# Substitutions in a minibinder against a Ktedonobacterales 8-oxo-dGTP diphosphatase

Target: MMLSQRSLKPHLIKLEEMFSSSPIMEQDEYMRIHGTNIILLNKHRAVLLQLRDDKSTIPYPNMWALPGGHIQEPETPQECILREIREELGLELKYVSLFTEAERSYGKEHTYWAYVDISLKDITLSERQAVQWFTRNEIKKMQLIYEDNRIIEDFFTYGPFEIK

Starting binder: SEEEKRKRKEIQKILIDMNDKAFVLKVQVRKEVINAKGHEDIEKIFAKNRKKLNKVHADTQAKIDKVRQ

Here is the predicted structure of the unmutated complex.
């Protein structure tokens, strides 16, 4: 027997509070960890996700995620995502558009988007188990890493008016 | 200085690792809470995983302290 959504809500709030702060003063005082990710859309309005390796020695094993990574000084956020796409997917994108910036407990996340017309067979995987296109509705049924579920839903709800 | 820059970069890597481990734990705890049979079971889930999260933080602080030695 499972608790109702109403009965779970206070516990889910407590869960968020449990993980929302850290006793590590260096994270609050010294440095923020900034990152980038990207929503790559095809002509069917599907989003490209990557399946992370099934190894206990890496973060988020066996979970789907948006392509992305952490910003390495002195690169800009845009330079970072272009580098990450080249490294992870073997793709050279000419243009990407900023969708949103979100504050995290540990730093800022920069989410970009771009329309791409690519075949999965043309993608060169270096660190991932797989890549695949997923529709908005398929993503609603999945558990992605970080805030990727919410970011993608926000993109389809509030994003560029002229996505075709 | 260059030494301070190197230590800062090393501490950034340590903090990234901590945040990744904490997120993996958060996802697991959320699954356990959603599938729990009752409120007492949820309190046990929180207590157990609070200890795991505390260990992640303690291990992280130890690594940071070592870098600063």
């Amino acid at each position: 027997m499972m608790l109702s959504q109403r009965s779970l809500k206070p516990h889910l709030i407590k869960l968020e509070e449990m993980f929302s702060s850290s006793p590590i003063m260096e994270q609050d005082e010294y440095m923020r960890i900034h990152g980038t990710n990207i929503i790559l859309l095809n002509k069917h309005r599907a989003v490209l996700l990557q399946l992370r390796d099934d190894k206990s020695t890496i973060p988020y094993p066996n979970m789907w995620a948006l392509p992305g990574g952490h910003i390495q000084e002195p690169e800009t956020p845009q330079e970072c995502i272009l580098r990450e796409i080249r490294e992870e997917l073997g793709l050279e994108l000419k243009y990407v558009s900023l969708f949103t910036e979100a504050e995290r407990s540990y730093g800022k996340e920069h989410t970009y988007w771009a329309y791409v017309d690519i075949s999965l067979k043309d993608i060169t995987l270096s660190e991932r188990q797989a890549v695949q296109w997923f529709t908005r509705n398929e993503i609603k049924k999945m558990q992605l890493i970080y805030e990727d579920n919410r970011i993608i839903e926000d993109f389809f709800t509030y994003g560029p008016f002229e996505i075709k | 200085s260059e030494e301070e820059k190197r230590k800062r970069k090393e501490i950034q890597k340590i903090l990234i690792d901590m945040n990744d481990k904490a997120f993996v734990l958060k996802v697991q705890v959320r699954k356990e809470v959603i599938n729990a049979k009752g409120h007492e079971d949820i309190e046990k889930i929180f207590a157990k995983n609070r200890k795991k999260l505390n260990k992640v933080h303690a291990d992280t602080q130890a690594k940071i302290d070592k870098v600063r030695q």

The site on this 8-oxo-dGTP diphosphatase comprised a helical N-terminal stretch, including H11, L15 and F19, and a neighbouring surface around I33, P59, Y60 and Y146. The 69-residue binder lay against it with two helices. All structures and binding outcomes here were computed, not measured.

## Round 1: N to L at position 19 and F to L at position 46

Binder N19 hydrogen-bonded to target Q27, while F46 lay against target H11, K14 and L15. With leucine at both positions, predicted affinity was higher, and this became the working design. L19 packed against target M25, Y106 and Y146, and L46 kept K14 and L15. Nonpolar packing at 19 may have helped, but the substitutions were not tested separately.

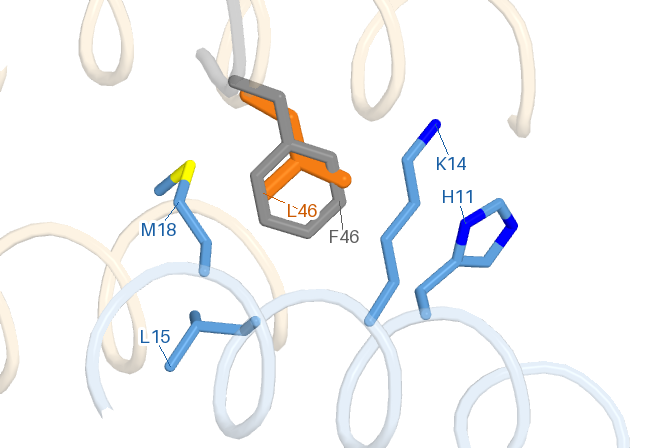
F to L at position 46 beside target H11, K14 and L15, with the old side chain gray, the new one orange and the target blue. The close-ups each come from a single predicted structure, whose polar contacts are dashed; the text counts only contacts that most of the models share.

## Round 2: R to S at position 8

Binder R8 rested on target Y30. The serine variant scored below the working design. S8 only grazed target E29 and R32, and the first helix shifted: binder I11 traded target Y30 for E29, and binder L15 lost target M25. That rearrangement may have been the cost.

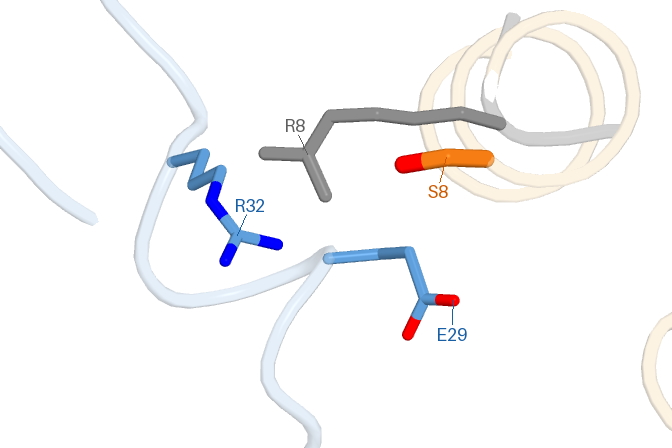
R to S at position 8 near target E29 and R32, with the old binder superposed on the new pose.

## Round 3: H to Y at position 57

Binder H57 touched target P23. Tyrosine made the modelled interaction weaker. The larger ring lay on target S22 and M25 instead, perhaps displacing the first helix, which shifted much as in round 2.

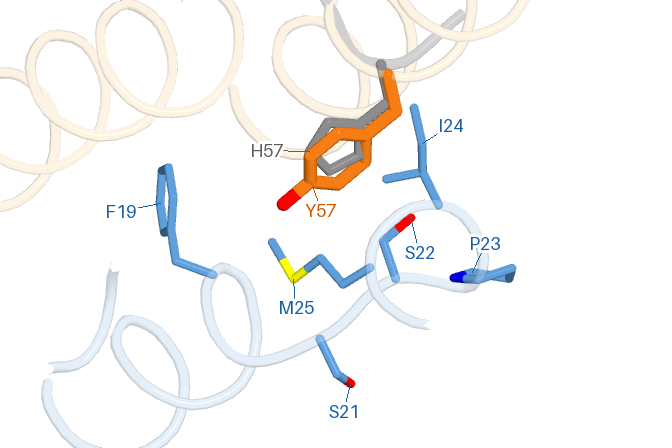
H to Y at position 57 near target S22, P23 and M25.

## Round 4: M to I at position 18

Binder M18 packed against target M25. Isoleucine left predicted affinity about the same, so methionine stayed. I18 barely reached target I24 and M25, suggesting that close packing here mattered little.

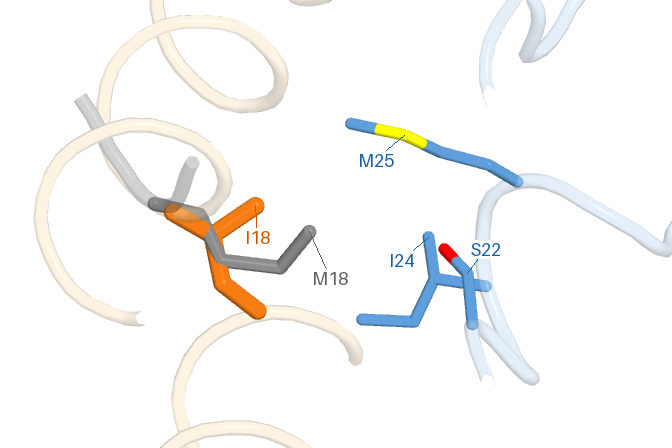
M to I at position 18 beside target I24 and M25.

## Round 5: I to P at position 42

Binder I42, in the second helix, leaned on target H11. With proline, the modelled interface deteriorated. The H11 contact survived, but the first helix shifted again. Proline lacks a backbone NH and probably disturbed its own helix.

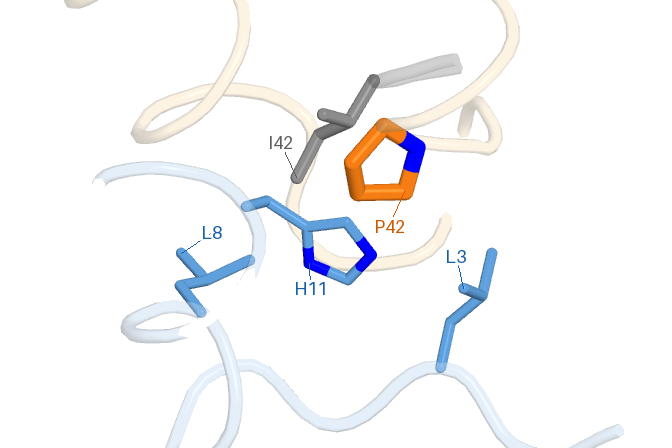
I to P at position 42 near target L3, L8 and H11.

## Round 6: R to N at position 8

Asparagine replaced binder R8, the residue resting on target Y30. The variant scored level with the working design and was not kept. N8 made no stable contact, yet binder L15 held its partners. The shift seen with serine therefore seems a likelier explanation for round 2 than losing arginine itself.

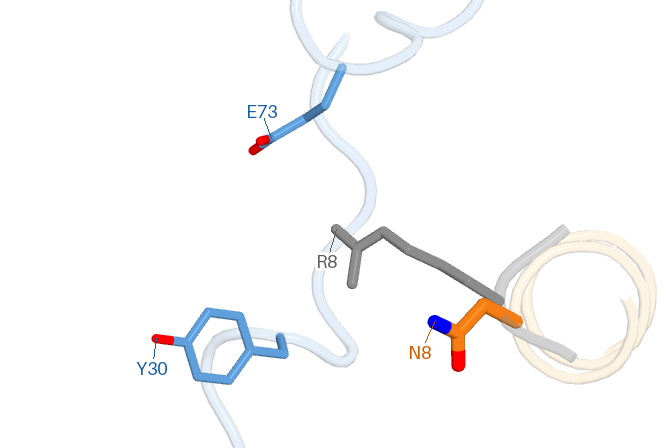
R to N at position 8 with target Y30 and E73.

## Round 7: F to W at position 23

Binder F23 sat against target M63, I145 and Y146. Predicted affinity was lower with tryptophan. W23 kept I145 and Y146 but lost M63, and binder L19 parted from target Y146. The larger ring may have fitted awkwardly.

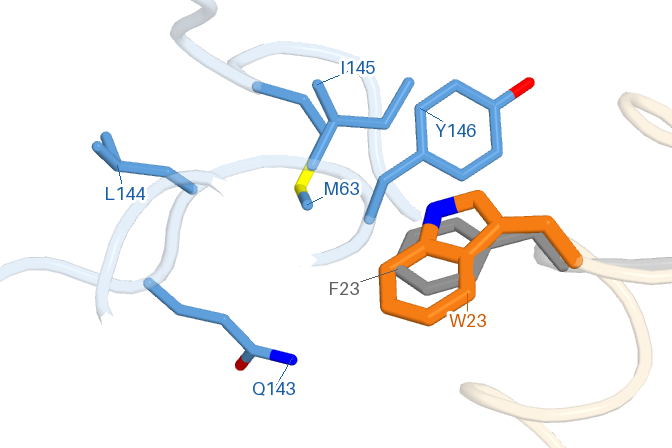
F to W at position 23 beside target M63, I145 and Y146.

## Round 8: A to G at position 36

Binder A36, in the loop between the helices, just brushed target M1, M2 and L3. Glycine left the modelled interaction essentially unchanged and was not adopted. Its contacts were equally faint, so the methyl group apparently contributed little.

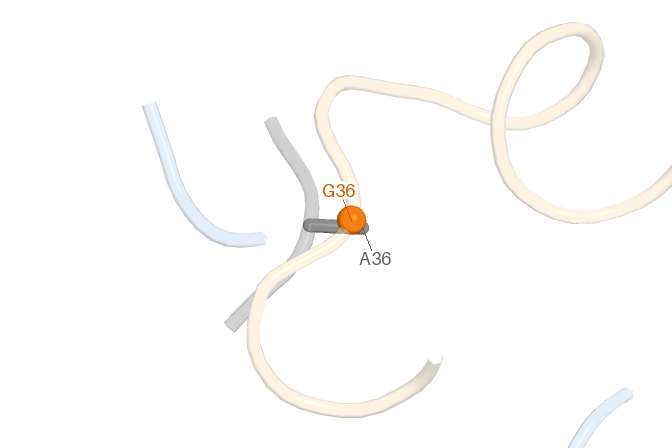
A to G at position 36, with no target residue near enough to draw.

## Round 9: F to Q at position 23

Glutamine replaced the binder ring that touched target M63, I145 and Y146. This variant scored far below the working design. Q23 moved to target P59 and Y60, hydrogen-bonding to Y60, and the first helix shifted. The new bond apparently could not offset losing all the former partners and disturbing the helix's packing.

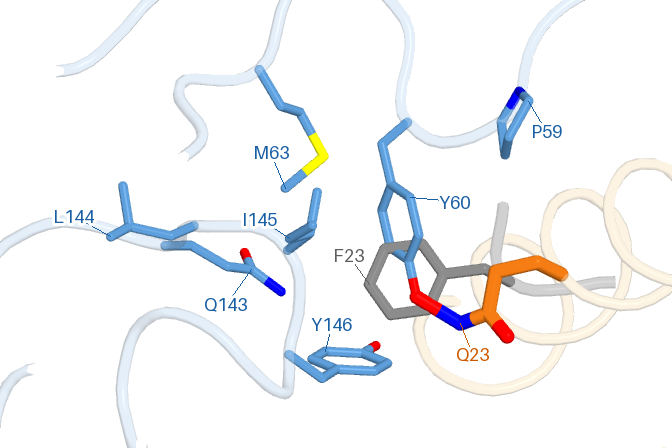
F to Q at position 23 among target P59, Y60, I145 and Y146.

## Round 10: A to R at position 36

Binder A36 had only glancing contact with the target's N-terminus. Arginine weakened the modelled interaction. R36 scarcely met target M2 and L3, and the first helix shifted; the local contacts do not explain why.

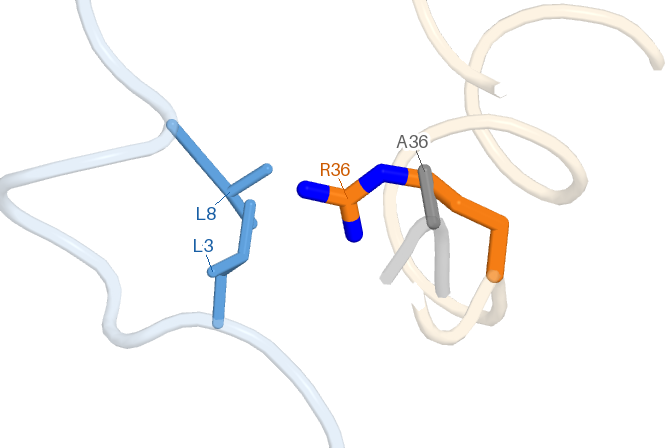
A to R at position 36 near target L3 and L8.

## Round 11: I to R at position 42

Binder I42 packed on target H11. With arginine, predicted affinity held steady, and isoleucine stayed. R42 kept H11, reached target L8 and hydrogen-bonded to target S4. Extra contacts brought no evident gain, but tolerance of this helix-friendly residue fits a backbone explanation for proline.

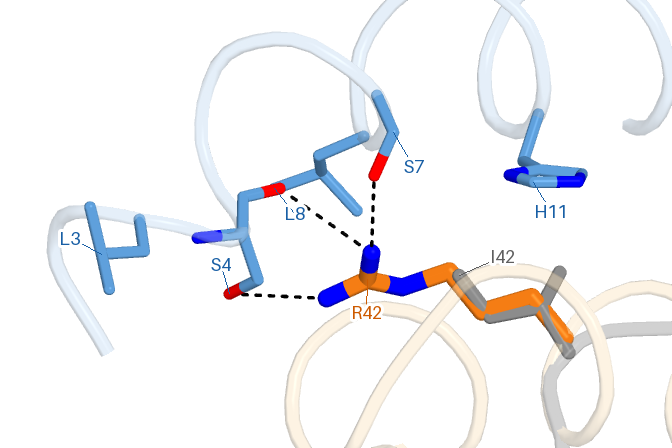
I to R at position 42 beside target S4, L8 and H11.

## Round 12: L to Y at position 19 and L to E at position 25

Binder L19 touched target M25, Y106 and Y146, and L25 lay on target F19. Together, the substitutions made the modelled interface deteriorate sharply. Y19 exchanged Y146 for target I33, E25 stayed on F19, and binder R30 lost its salt bridge to target E16. Extra bulk at 19 or a charge against F19 could each be responsible.

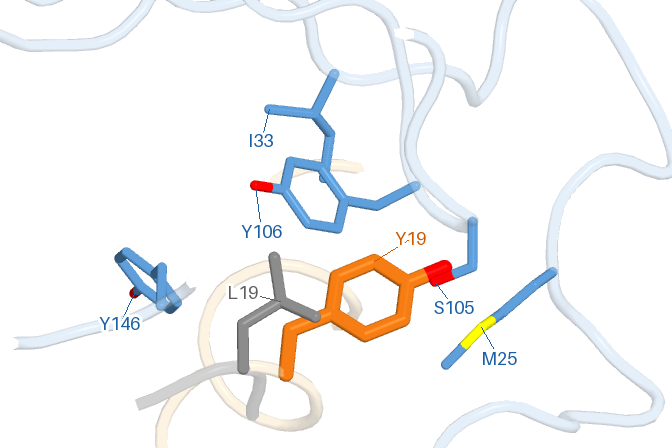
L to Y at position 19 among target M25, I33, Y106 and Y146.

## Round 13: H to D at position 39

Binder H39 packed against target L3, S7 and H11 and hydrogen-bonded to H11. Aspartate scored below the working design. D39 preserved the bond but lost L3 and S7, and the first helix shifted, suggesting that the ring's broader packing mattered.

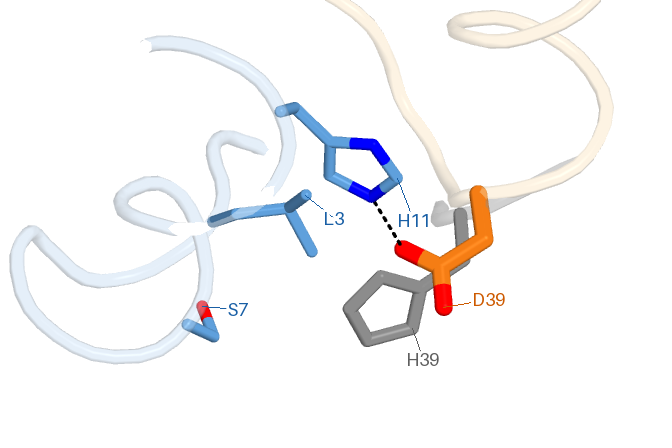
H to D at position 39 beside target L3, S7 and H11.

## Round 14: F to E at position 23

Glutamate took the place of binder F23 against target M63, I145 and Y146. Predicted affinity was higher, and the substitution joined the working design. Like glutamine, E23 met target P59 and hydrogen-bonded to Y60, but it also kept Y146, and binder L15 stayed on target M25. A carboxylate may accept the tyrosine's hydrogen bond more strongly, although the contacts only partly explain so wide a gap between similar side chains.

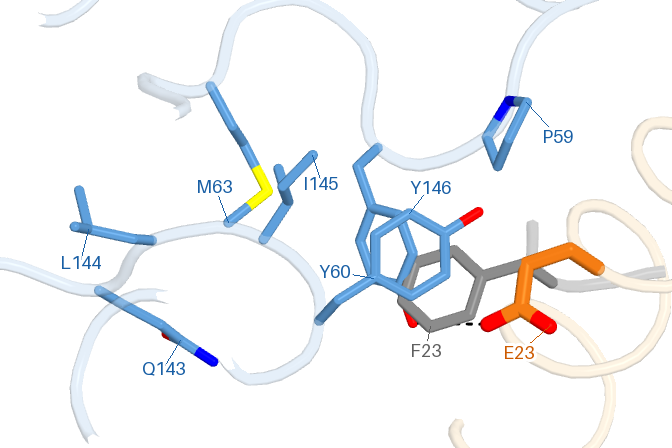
F to E at position 23 among target P59, Y60 and Y146.

## Round 15: V to M at position 24

Binder V24 touched target I58 and P59. The modelled interaction got stronger with methionine, which was carried forward. M24 kept both partners and added target T57, while binder Q61 gained a hydrogen bond to target Q27. The longer, flexible side chain probably covered this loop better.

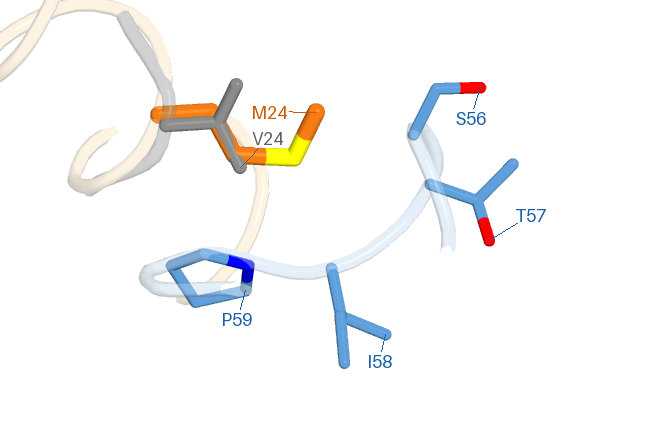
V to M at position 24 against target T57, I58 and P59.

## Round 16: Q to A at position 12

Binder Q12 packed on target I33 and hydrogen-bonded to the backbone of I71. Alanine scored about the same, so glutamine remained. A12 hardly touched I33, and binder R8 lost a salt bridge to target E73. These polar links seem dispensable, perhaps because water competes for them.

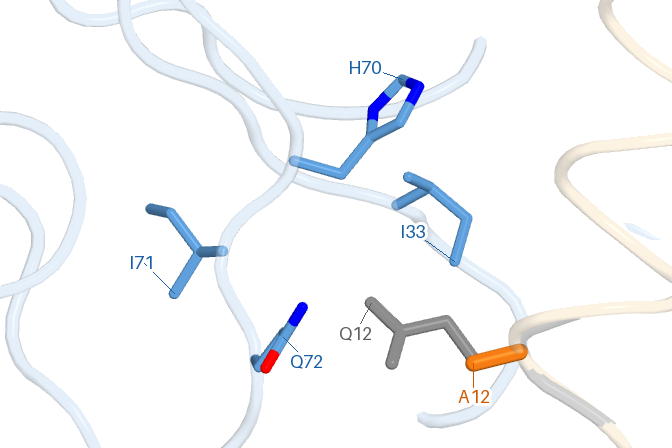
Q to A at position 12 near target I33 and I71.

## Round 17: I to K at position 16 and L to S at position 46

Binder I16 lay on target I33 and H70, and L46 on target K14 and L15. Predicted affinity was much lower for the pair. K16 kept only H70, and S46 merely skimmed target M18. Both helices gave up nonpolar packing, a likely cause, though neither substitution can be singled out.

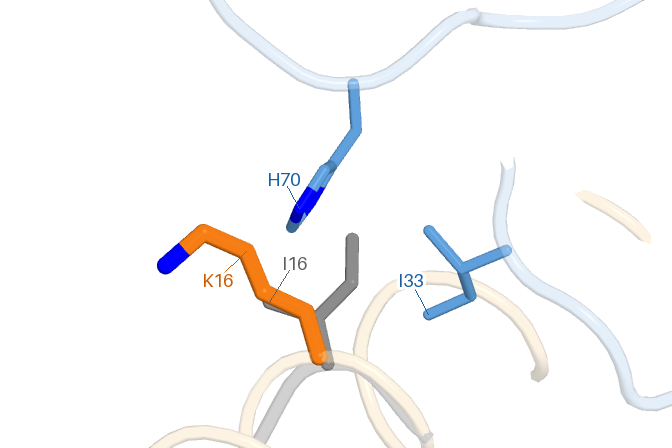
I to K at position 16 beside target I33 and H70.

## Round 18: L to F at position 19 and H to Q at position 39

Binder L19 now contacted target M25, I33 and Y106, while H39 spanned target L3, S7 and H11. The combination scored below the working design. The phenylalanine gained target H70 and Y146 but lost M25, and binder E23 lost packing on target Y60. Q39, like aspartate, retained only H11. Either change could account for the decline.

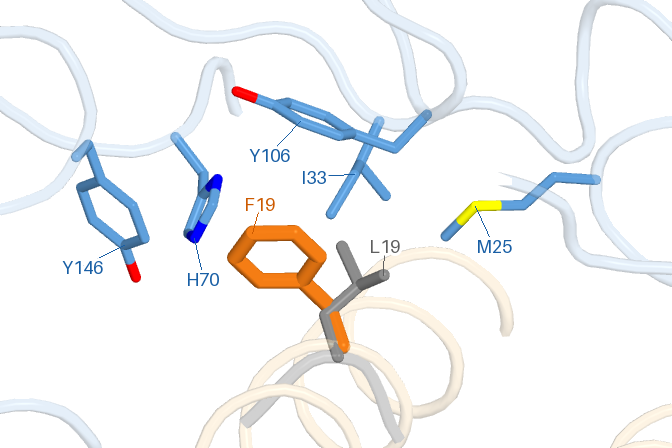
L to F at position 19 among target M25, I33, H70 and Y106.

## The final design

The best design came from round 15 and carried L19, E23, M24 and L46. It scored far above the starting binder, with a confidently predicted interface.

Final binder: SEEEKRKRKEIQKILIDMLDKAEMLKVQVRKEVINAKGHEDIEKILAKNRKKLNKVHADTQAKIDKVRQ

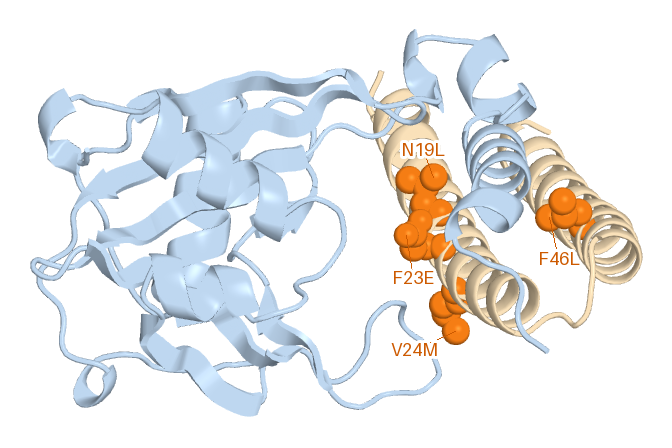
The final complex, with the target pale blue, the binder pale orange and the substituted side chains as orange spheres.

## What this target wants

The predictions favor aliphatic residues at binder positions 15, 16 and 19, covering target M25, M31, I33 and Y106, and leucine at 46 against target K14 and L15. That evidence comes from contacts and paired substitutions. Single substitutions support glutamate at 23 for target Y60, methionine at 24 along the target's T57 to P59 loop, and histidine at 39 and 57.

Binder positions 8, 12, 18, 36 and 42 each tolerated a change, but the predictions argue against serine at 8, arginine at 36 and proline at 42. They also disfavor tryptophan or glutamine at 23, aspartate at 39 and tyrosine at 57. Aromatics at 19 and polar residues at 16, 25 or 46 are suspect, though tested only in pairs. Poorer variants often pulled binder L15 off target M25, so that packing appears worth protecting.